# Side-chain replacements in a minibinder for a Cytophagales phosphatase domain protein

The target is a tyrosine specific protein phosphatases domain-containing protein from Cytophagales.

Target sequence, possibly a single domain: MALNYNFIQILDAGKLALSQRPKVKEIKDLVSADCDRVVTILSVKDRPQNIGVEAEACGMQWHWLKVANAGKITDQEHLLFKSMVHTIYDAILDNQSVLVHCSAGLHRTGMFAYALLRQANLDREEALEIIKQMRPATQEALEEKYLSLAEGLY

Starting binder: MRRRGRGRRRRRRRRERRRRRIEREREKYMELKYELRQMLRNGKITPEEFLKIRKILREEFMNFLESER

The two are predicted to dock like this:
């Protein structure tokens, strides 16, 4: 089964897409979609390094945001999350396309997308509508507690 | 033994050279994509030209990777 994603243009510049964790064999397909960067929101225990190796071999830049639990973000993880949101926002303004994923592509991925869209000055309703276009399941998973947490991540 | 050890070292050196070729071509590809994005941002090419050139760069890089398999 192929990885499902939908790249949506942000601010008339680059694109953002959301997904579950890709299999290594699926990463080359991102090149065909003109993906420039992959952001992996997984812990050390998830051992995502093979994703990074393959993404870079395919000519994409890999970012590893080491966050294990959407509901329990430490102070250090909070700083890393904010920094990554700003980095990816800048990449999108530079006309790059970015895939963001975690395990299921729901909470951590949704919080990242929401924070990024808020950094882009979209309001809550606008941000949620764009997330729904990218991946309806992700938008549905973004309960109030995750949105409240994400308001501090940009 | 001795011959077996030399065969492994030669294969390892070939994989290392191949890896370095791939890394150099990947860096060139990423640099060319960066330059293309700057041309679009600065108005030196149109969005249509950007998409056309990006496709060419992607296809050339993918063909290179396939040739190294």
């Amino acid at each position: 089964m192929a990885l499902n994603y939908n790249f949506i243009q942000i601010l008339d510049a680059g694109k953002l897409a959301l997904s579950q964790r890709p299999k290594v064999k699926e990463i080359k397909d991102l090149v065909s979609a003109d993906c420039d960067r992959v952001v992996t929101i997984l812990s050390v225990k998830d051992r995502p390094q093979n994703i990074g190796v393959e993404a870079e071999a395919c000519g994409m830049q890999w970012h590893w945001l080491k966050v294990a639990n959407a509901g329990k973000i430490t102070d250090q993880e909070h700083l890393l999350f904010k920094s990554m949101v700003h980095t990816i926002y800048d990449a999108i303004l530079d006309n790059q396309s970015v895939l963001v994923h975690c395990s299921a592509g729901l909470h951590r991925t949704g919080m990242f997308a929401y924070a990024l869209l808020r950094q882009a000055n979209l309001d809550r309703e606008e941000a949620l509508e764009i997330i729904k276009q990218m991946r309806p399941a992700t938008q549905e998973a973004l309960e109030e507690k995750y949105l409240s947490l994400a308001e501090g991540l940009y | 033994m001795r011959r077996r050890g030399r065969g492994r070292r030669r294969r390892r050196r070939r994989r290392e050279r191949r890896r370095r070729r791939i890394e150099r071509e990947r860096e060139k590809y990423m640099e060319l994509k960066y330059e293309l994005r700057q041309m679009l941002r600065n108005g030196k090419i149109t969005p249509e030209e950007f998409l056309k050139i990006r496709k060419i760069l992607r296809e050339e890089f993918m063909n290179f990777l396939e040739s190294e398999r």

All structures and binding effects described here are computed, and none has been measured.

## Candidate 1: p.Arg37Asn and p.Leu40His

In the binder's first helix, Arg37 forms a salt bridge and a backbone hydrogen bond with target Asp94 and also rests against Asn95 and Gln96. Binder Leu40 touches the same Asn95. Computed binding goes down, and no reliable pose emerges. Losing arginine's charge is a plausible cause, but either replacement could be responsible.

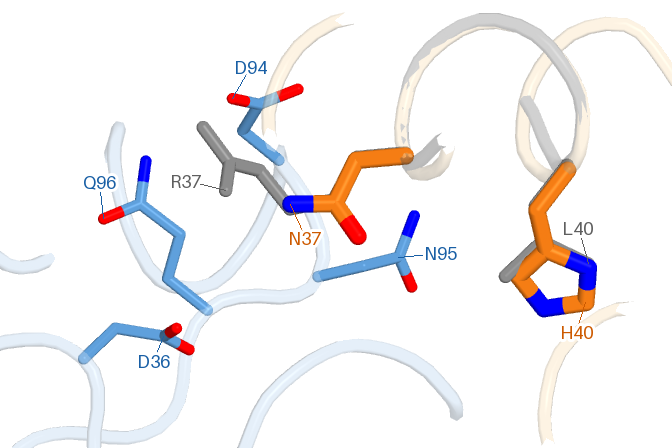
p.Arg37Asn and p.Leu40His overlaid on the earlier pose, with old side chains gray, new ones orange, and target Asp36, Asp94, Asn95 and Gln96 blue. Throughout, dashed lines are the polar contacts of just the one model drawn; the discussion ignores those that don't recur across predictions.

## Candidate 2: p.Met30Thr

Met30, also in the first helix, lies against Gly59 in a target loop. The candidate is a poorer predicted binder and cannot be placed with confidence. Glycine leaves its backbone exposed, and short, branched threonine probably cannot cover it as methionine does.

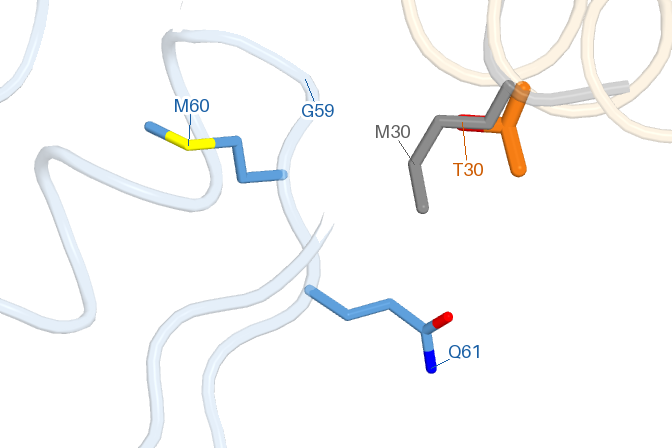
p.Met30Thr near target Gly59, Met60 and Gln61.

## Candidate 3: p.Lys33Asp

Binder Lys33 pairs with target Asp36 and donates a hydrogen bond to the Gly59 backbone. The modelled interaction gets weaker, leaving the pose uncertain. Aspartate can fill neither role, and its negative charge would likely repel Asp36.

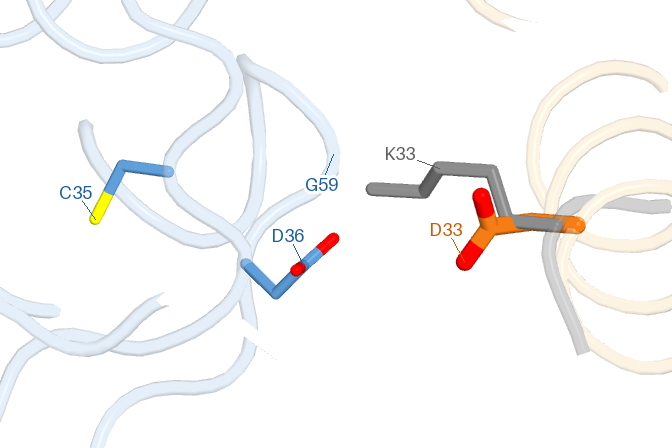
p.Lys33Asp overlaid on the earlier pose, with target Cys35, Asp36 and Gly59.

## Candidate 4: p.Arg54His

Arg54, in the binder's second helix, leans on the target's loop residue Asp34 and forms a salt bridge with it. This candidate is inferior by the score and has no dependable pose. Histidine is shorter and mostly uncharged at neutral pH, so it presumably makes a poor partner for the carboxylate.

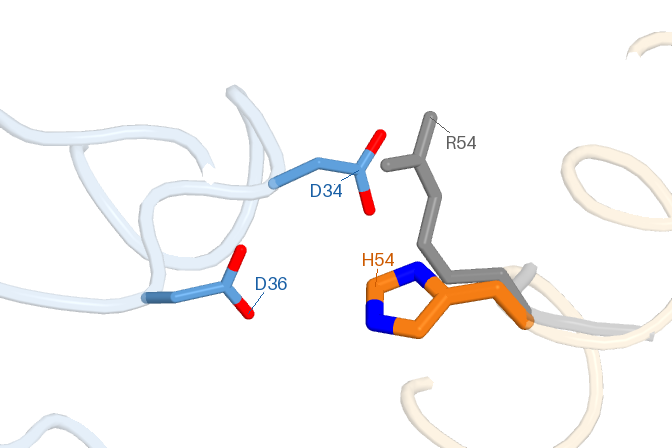
p.Arg54His overlaid on the earlier pose, with target Asp34 and Asp36.

## Candidate 5: p.Arg37Lys

This time the binder arginine that spans target Asp94, Asn95 and Gln96 is replaced alone. Computed binding goes down, with no convincing placement. Lysine keeps the charge, so the position seems to need something more, perhaps the flat guanidinium group that can engage side chain and backbone together.

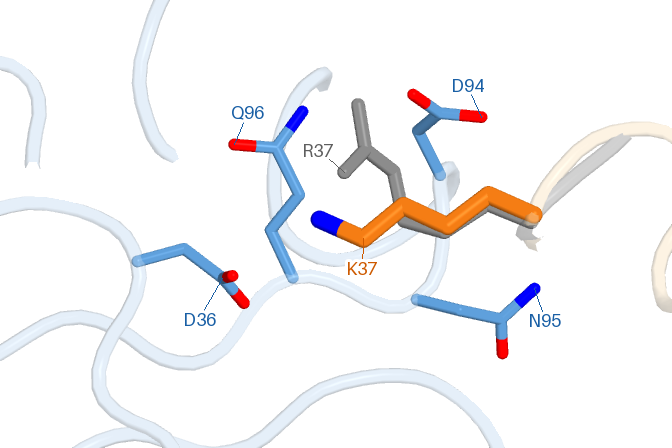
p.Arg37Lys overlaid on the earlier pose, with target Asp36, Asp94, Asn95 and Gln96.

## Candidate 6: p.Arg37Gln and p.Phe61Trp

Binder Arg37 grips target Asp94, while Phe61 in the second helix covers target Cys58 and Gly59. The pair gives a poorer predicted binder whose position is unresolved. Glutamine cannot form a salt bridge and tryptophan may be too bulky, but their effects cannot be separated.

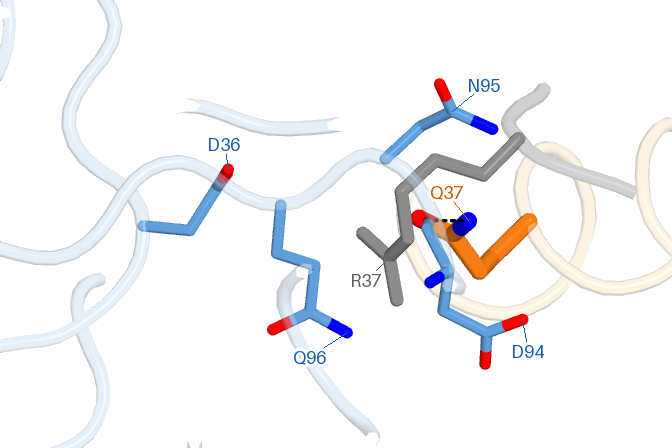
p.Arg37Gln near target Asp36, Asp94, Asn95 and Gln96.

## Candidate 7: p.Arg41Ser

One helical turn beyond Arg37, binder Arg41 makes its own salt bridge with target Asp94. With serine there, the modelled interaction gets weaker and the pose becomes unreliable. Serine is small and neutral, which suggests that Arg41's charge or reach matters even with Arg37 still present.

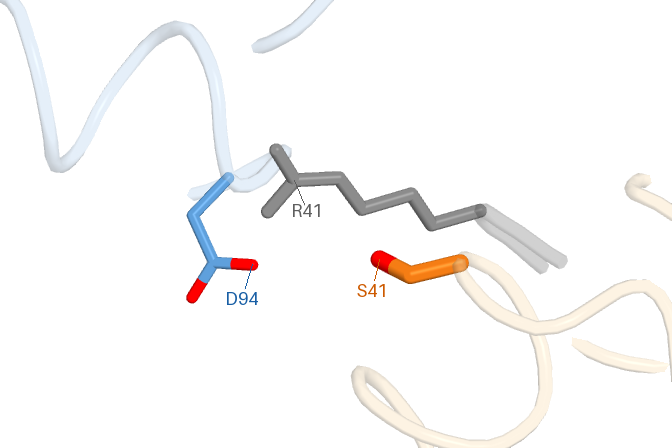
p.Arg41Ser near target Asp94.

## Candidate 8: p.Met30Leu and p.Arg58Leu

Binder Met30 touches target Gly59, and Arg58 in the second helix lies against target Val31 while pairing with Asp34. The result is inferior by the score, without a trustworthy pose. Leucine at 58 could suit valine but cannot pair with aspartate, and its branching at 30 may also contribute.

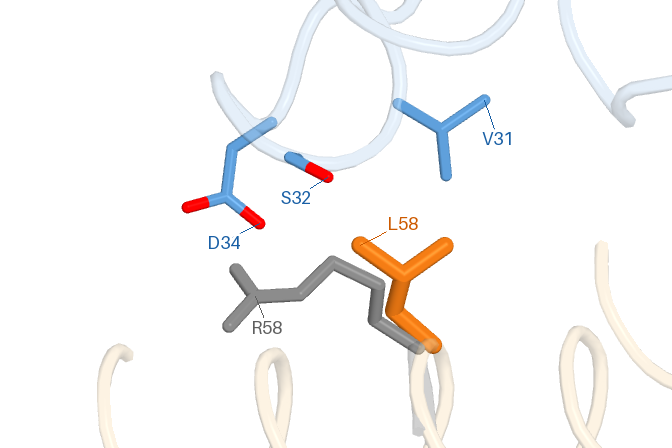
p.Arg58Leu overlaid on the earlier pose, with target Val31, Ser32 and Asp34.

## Candidate 9: p.Met62Tyr

Met62, in the binder's second helix, makes a nonpolar contact with Val31 on a target helix. Computed binding goes down, and no clear pose is found. A rigid aromatic ring may fit this surface less readily than a flexible chain. The starting design is still the current lead.

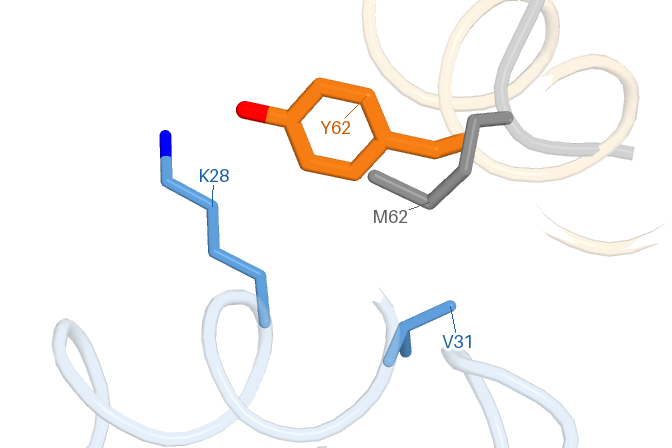
p.Met62Tyr near target Lys28 and Val31.

## Candidate 10: p.Ile22Leu

Ile22 sits in the binder's first helix and has no consistent contact with the target. The candidate is a better predicted binder and becomes the current lead. Leu22 has no steady partner either, although binder Arg58 now also rests against target Asp34. The contacts do not really explain the gain, but leucine's greater preference for helices may help.

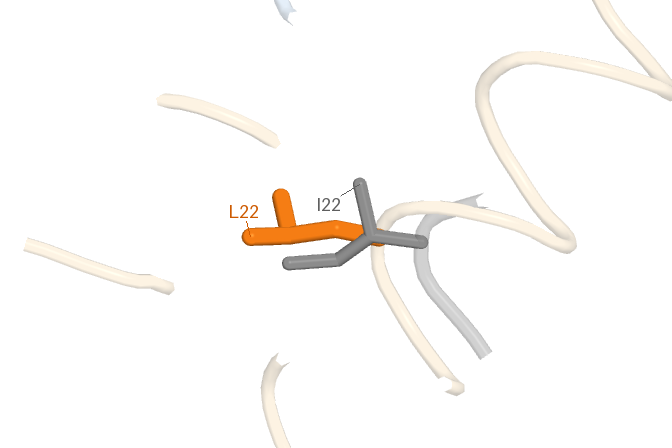
p.Ile22Leu, with no target residue close enough to draw.

## Candidate 11: p.Met30Gln

The binder methionine lying against target Gly59 is replaced in the current lead. The modelled interaction gets much weaker, and the binder has no credible placement. Glutamine is similar in length but polar. Together with the threonine and leucine candidates, this suggests a preference for a long, unbranched, nonpolar chain, though leucine was never tried alone.

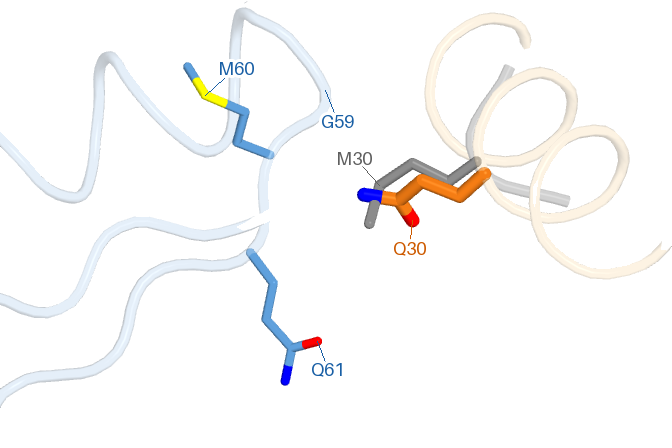
p.Met30Gln near target Gly59, Met60 and Gln61.

## Candidate 12: p.Leu40Val and p.Arg58Lys

In the current lead, Leu40 only grazes target Asn95, while Arg58 lies across target Val31, Ser32 and Asp34 and keeps its salt bridge to the last. Computed binding goes down sharply, with no reliable pose. Lysine may not reproduce arginine's broad contact, and valine is less comfortable in a helix than leucine. Either could account for the loss.

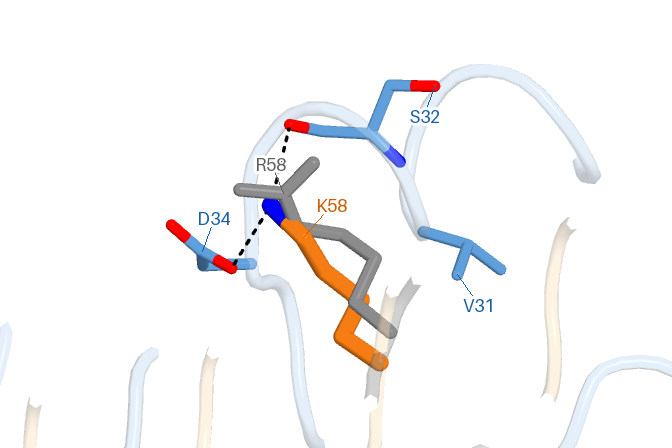
p.Arg58Lys near target Val31, Ser32 and Asp34.

## Candidate 13: p.Glu66Asp

Glu66, near the end of the binder's second helix, has no lasting target contact. This candidate is superior by the score and takes over as the current lead. Asp66 forms a salt bridge with target Lys28, and binder Met62 and Leu65 now also meet that lysine. The shorter side chain may hold its charge in a better position, helping this end of the helix settle.

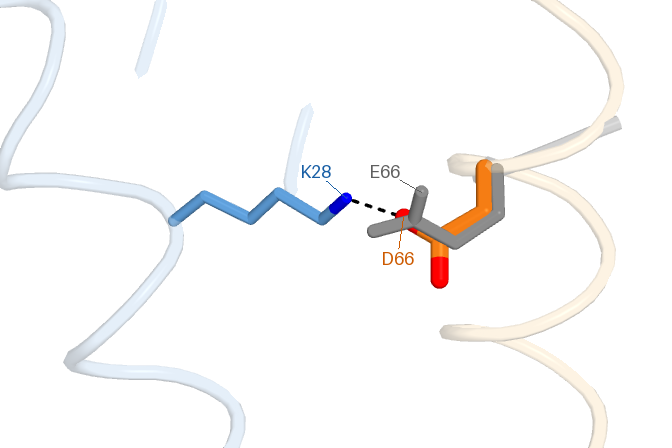
p.Glu66Asp near target Lys28.

## Candidate 14: p.Pro47Arg

Pro47, early in the binder's second helix, makes no regular contact with the target. Computed binding goes up, so the replacement joins Leu22 and Asp66 in the current lead. Arg47 donates a hydrogen bond to target Asn95. Its length and polar tip probably extend the interface in a way proline cannot, though removing proline may also affect the backbone.

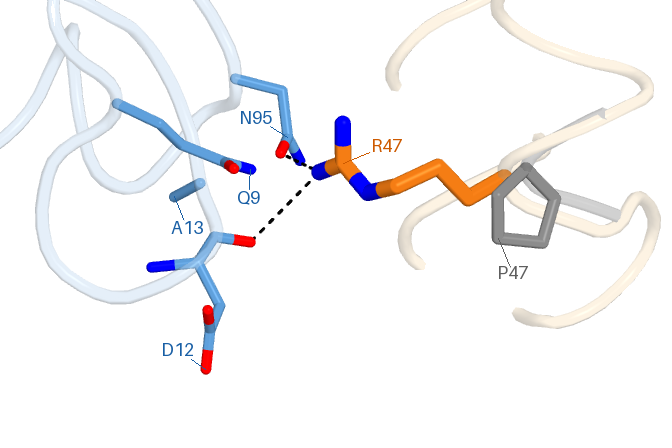
p.Pro47Arg near target Gln9, Asp12, Ala13 and Asn95.

## Candidate 15: p.Met62Leu

Binder Met62 now lies against target Lys28 and Val31. The modelled interaction is essentially unchanged, and the current lead keeps methionine. Leu62 touches target Val31 and Ser32 but loses Lys28, which looks like an even trade between nonpolar side chains of similar size.

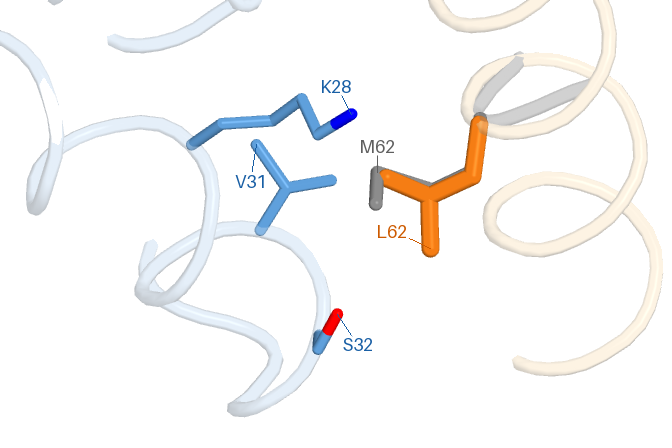
p.Met62Leu near target Lys28, Val31 and Ser32.

## Candidate 16: p.Gly5Ala

Gly5 lies in a loop near the binder's N-terminus and has no steady target partner. Computed binding stays about level, and the replacement is not carried forward. Ala5 finds no partner either, so the added methyl group apparently has little to act on.

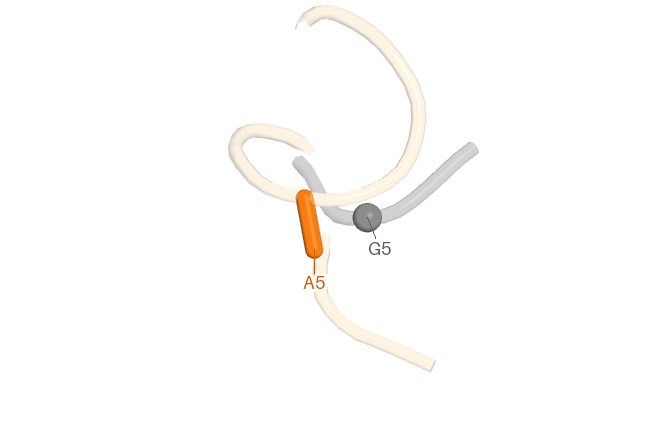
p.Gly5Ala, with no target residue near enough to show.

## Candidate 17: p.Arg54Lys and p.Met62Leu

Binder Arg54 pairs with target Asp34, and Met62 rests on target Lys28 and Val31. Together the replacements give a better predicted binder, and both enter the current lead. Lys54 forms salt bridges with target Asp34 and Asp36, Leu62 touches target Lys28, Val31 and Ser32, and binder Arg26 loses its contact with target Gly59.

Since p.Met62Leu alone made little difference, a lysine shared between the aspartates is the likelier source of the gain. It was not tried alone, however, and may depend on the leucine.

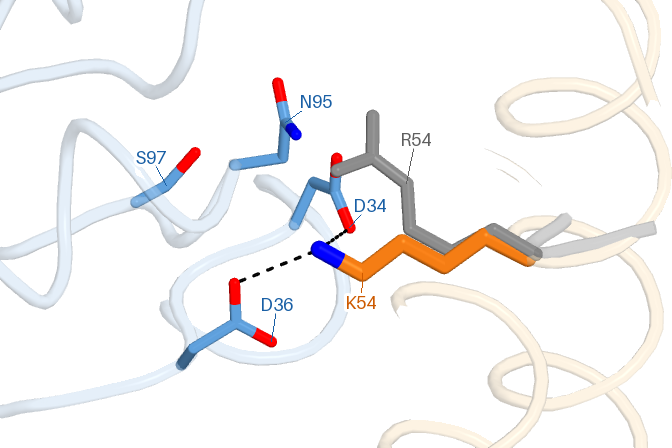
p.Arg54Lys near target Asp34, Asp36, Asn95 and Ser97.

## Candidate 18: p.Leu62Trp

Binder Leu62 sits against target Lys28, Val31 and Ser32. With tryptophan, the candidate is inferior by the score and is set aside. Trp62 keeps those contacts and adds a hydrogen bond to the Lys28 backbone, so the contacts alone do not explain the drop. As with tyrosine, a large ring may fit awkwardly here.

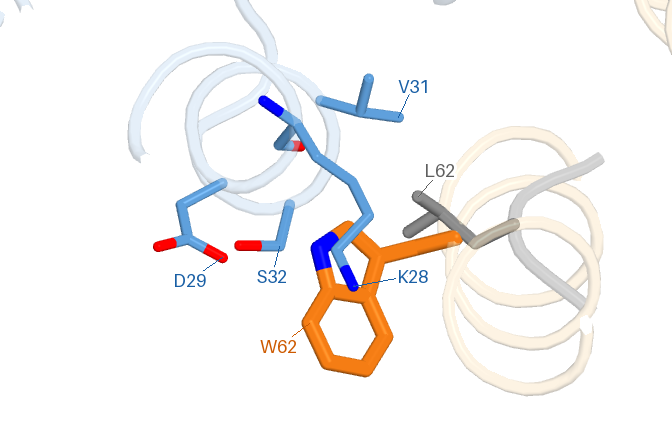
p.Leu62Trp near target Lys28, Asp29, Val31 and Ser32.

## Candidate 19: p.Leu22Glu and p.Lys54Glu

Binder Leu22 just brushes target Ala57, while Lys54 bridges target Asp34 and Asp36. The modelled interaction gets far weaker, no dependable pose remains, and neither replacement is kept. Glutamate at 54 would face negative charges, making repulsion a likely cause, although Glu22 may share the blame.

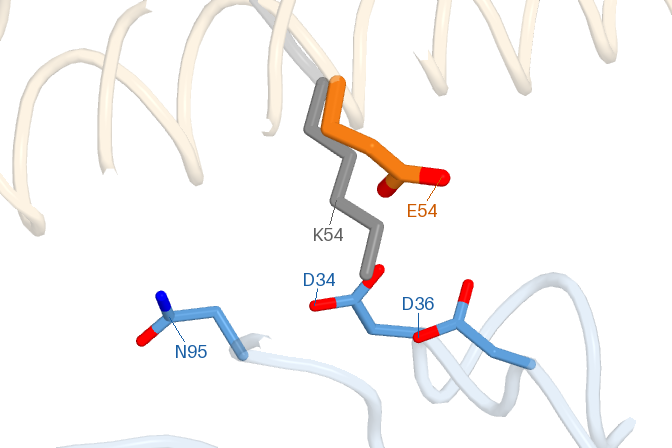
p.Lys54Glu overlaid on the earlier pose, with target Asp34, Asp36 and Asn95.

## The final design and what the target wants

The best design is candidate 17, which carries p.Ile22Leu, p.Pro47Arg, p.Arg54Lys, p.Met62Leu and p.Glu66Asp. It is a far better predicted binder than the starting design, and its interface is modelled with confidence.

Final binder: MRRRGRGRRRRRRRRERRRRRLEREREKYMELKYELRQMLRNGKITREEFLKIKKILREEFLNFLDSER

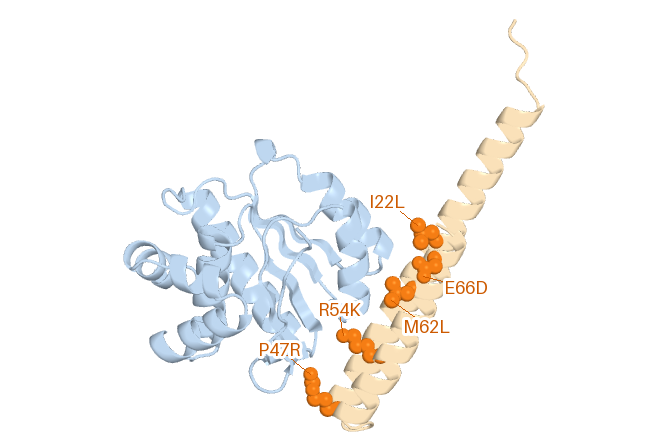
The final complex, with the target pale blue, the binder pale orange, and side chains that differ from the start shown as orange spheres.

The predictions chiefly favor positive side chains facing the target's aspartates. On the binder's first helix, Lys33 serves target Asp36, and Arg37 and Arg41 serve Asp94. On the second, Lys54 sits between target Asp34 and Asp36, and Arg58 pairs with Asp34. Shape seems to matter as well as charge: arginine is preferred to lysine at 37, while the lysine at 54 and the arginine at 58 rest on evidence from paired replacements.

Toward the edges, the models favor an arginine at binder position 47, reaching target Asn95 and the Ala13 backbone, and an aspartate at 66 opposite target Lys28. Binder Arg69 also pairs with target Glu54, though that position was never varied.

The favored nonpolar contacts are binder Met30 against target Gly59 and a medium-sized leucine or methionine at 62 against target Lys28 and Val31. Binder Phe61 covers target Cys58 and Gly59, and Leu40 touches Asn95, but neither was replaced alone. Leucine is preferred to isoleucine at binder position 22, for reasons that remain unclear.

The predictions argue against acidic or short neutral side chains opposite the target's aspartates, polar ones at binder position 30, and large aromatic rings at 62.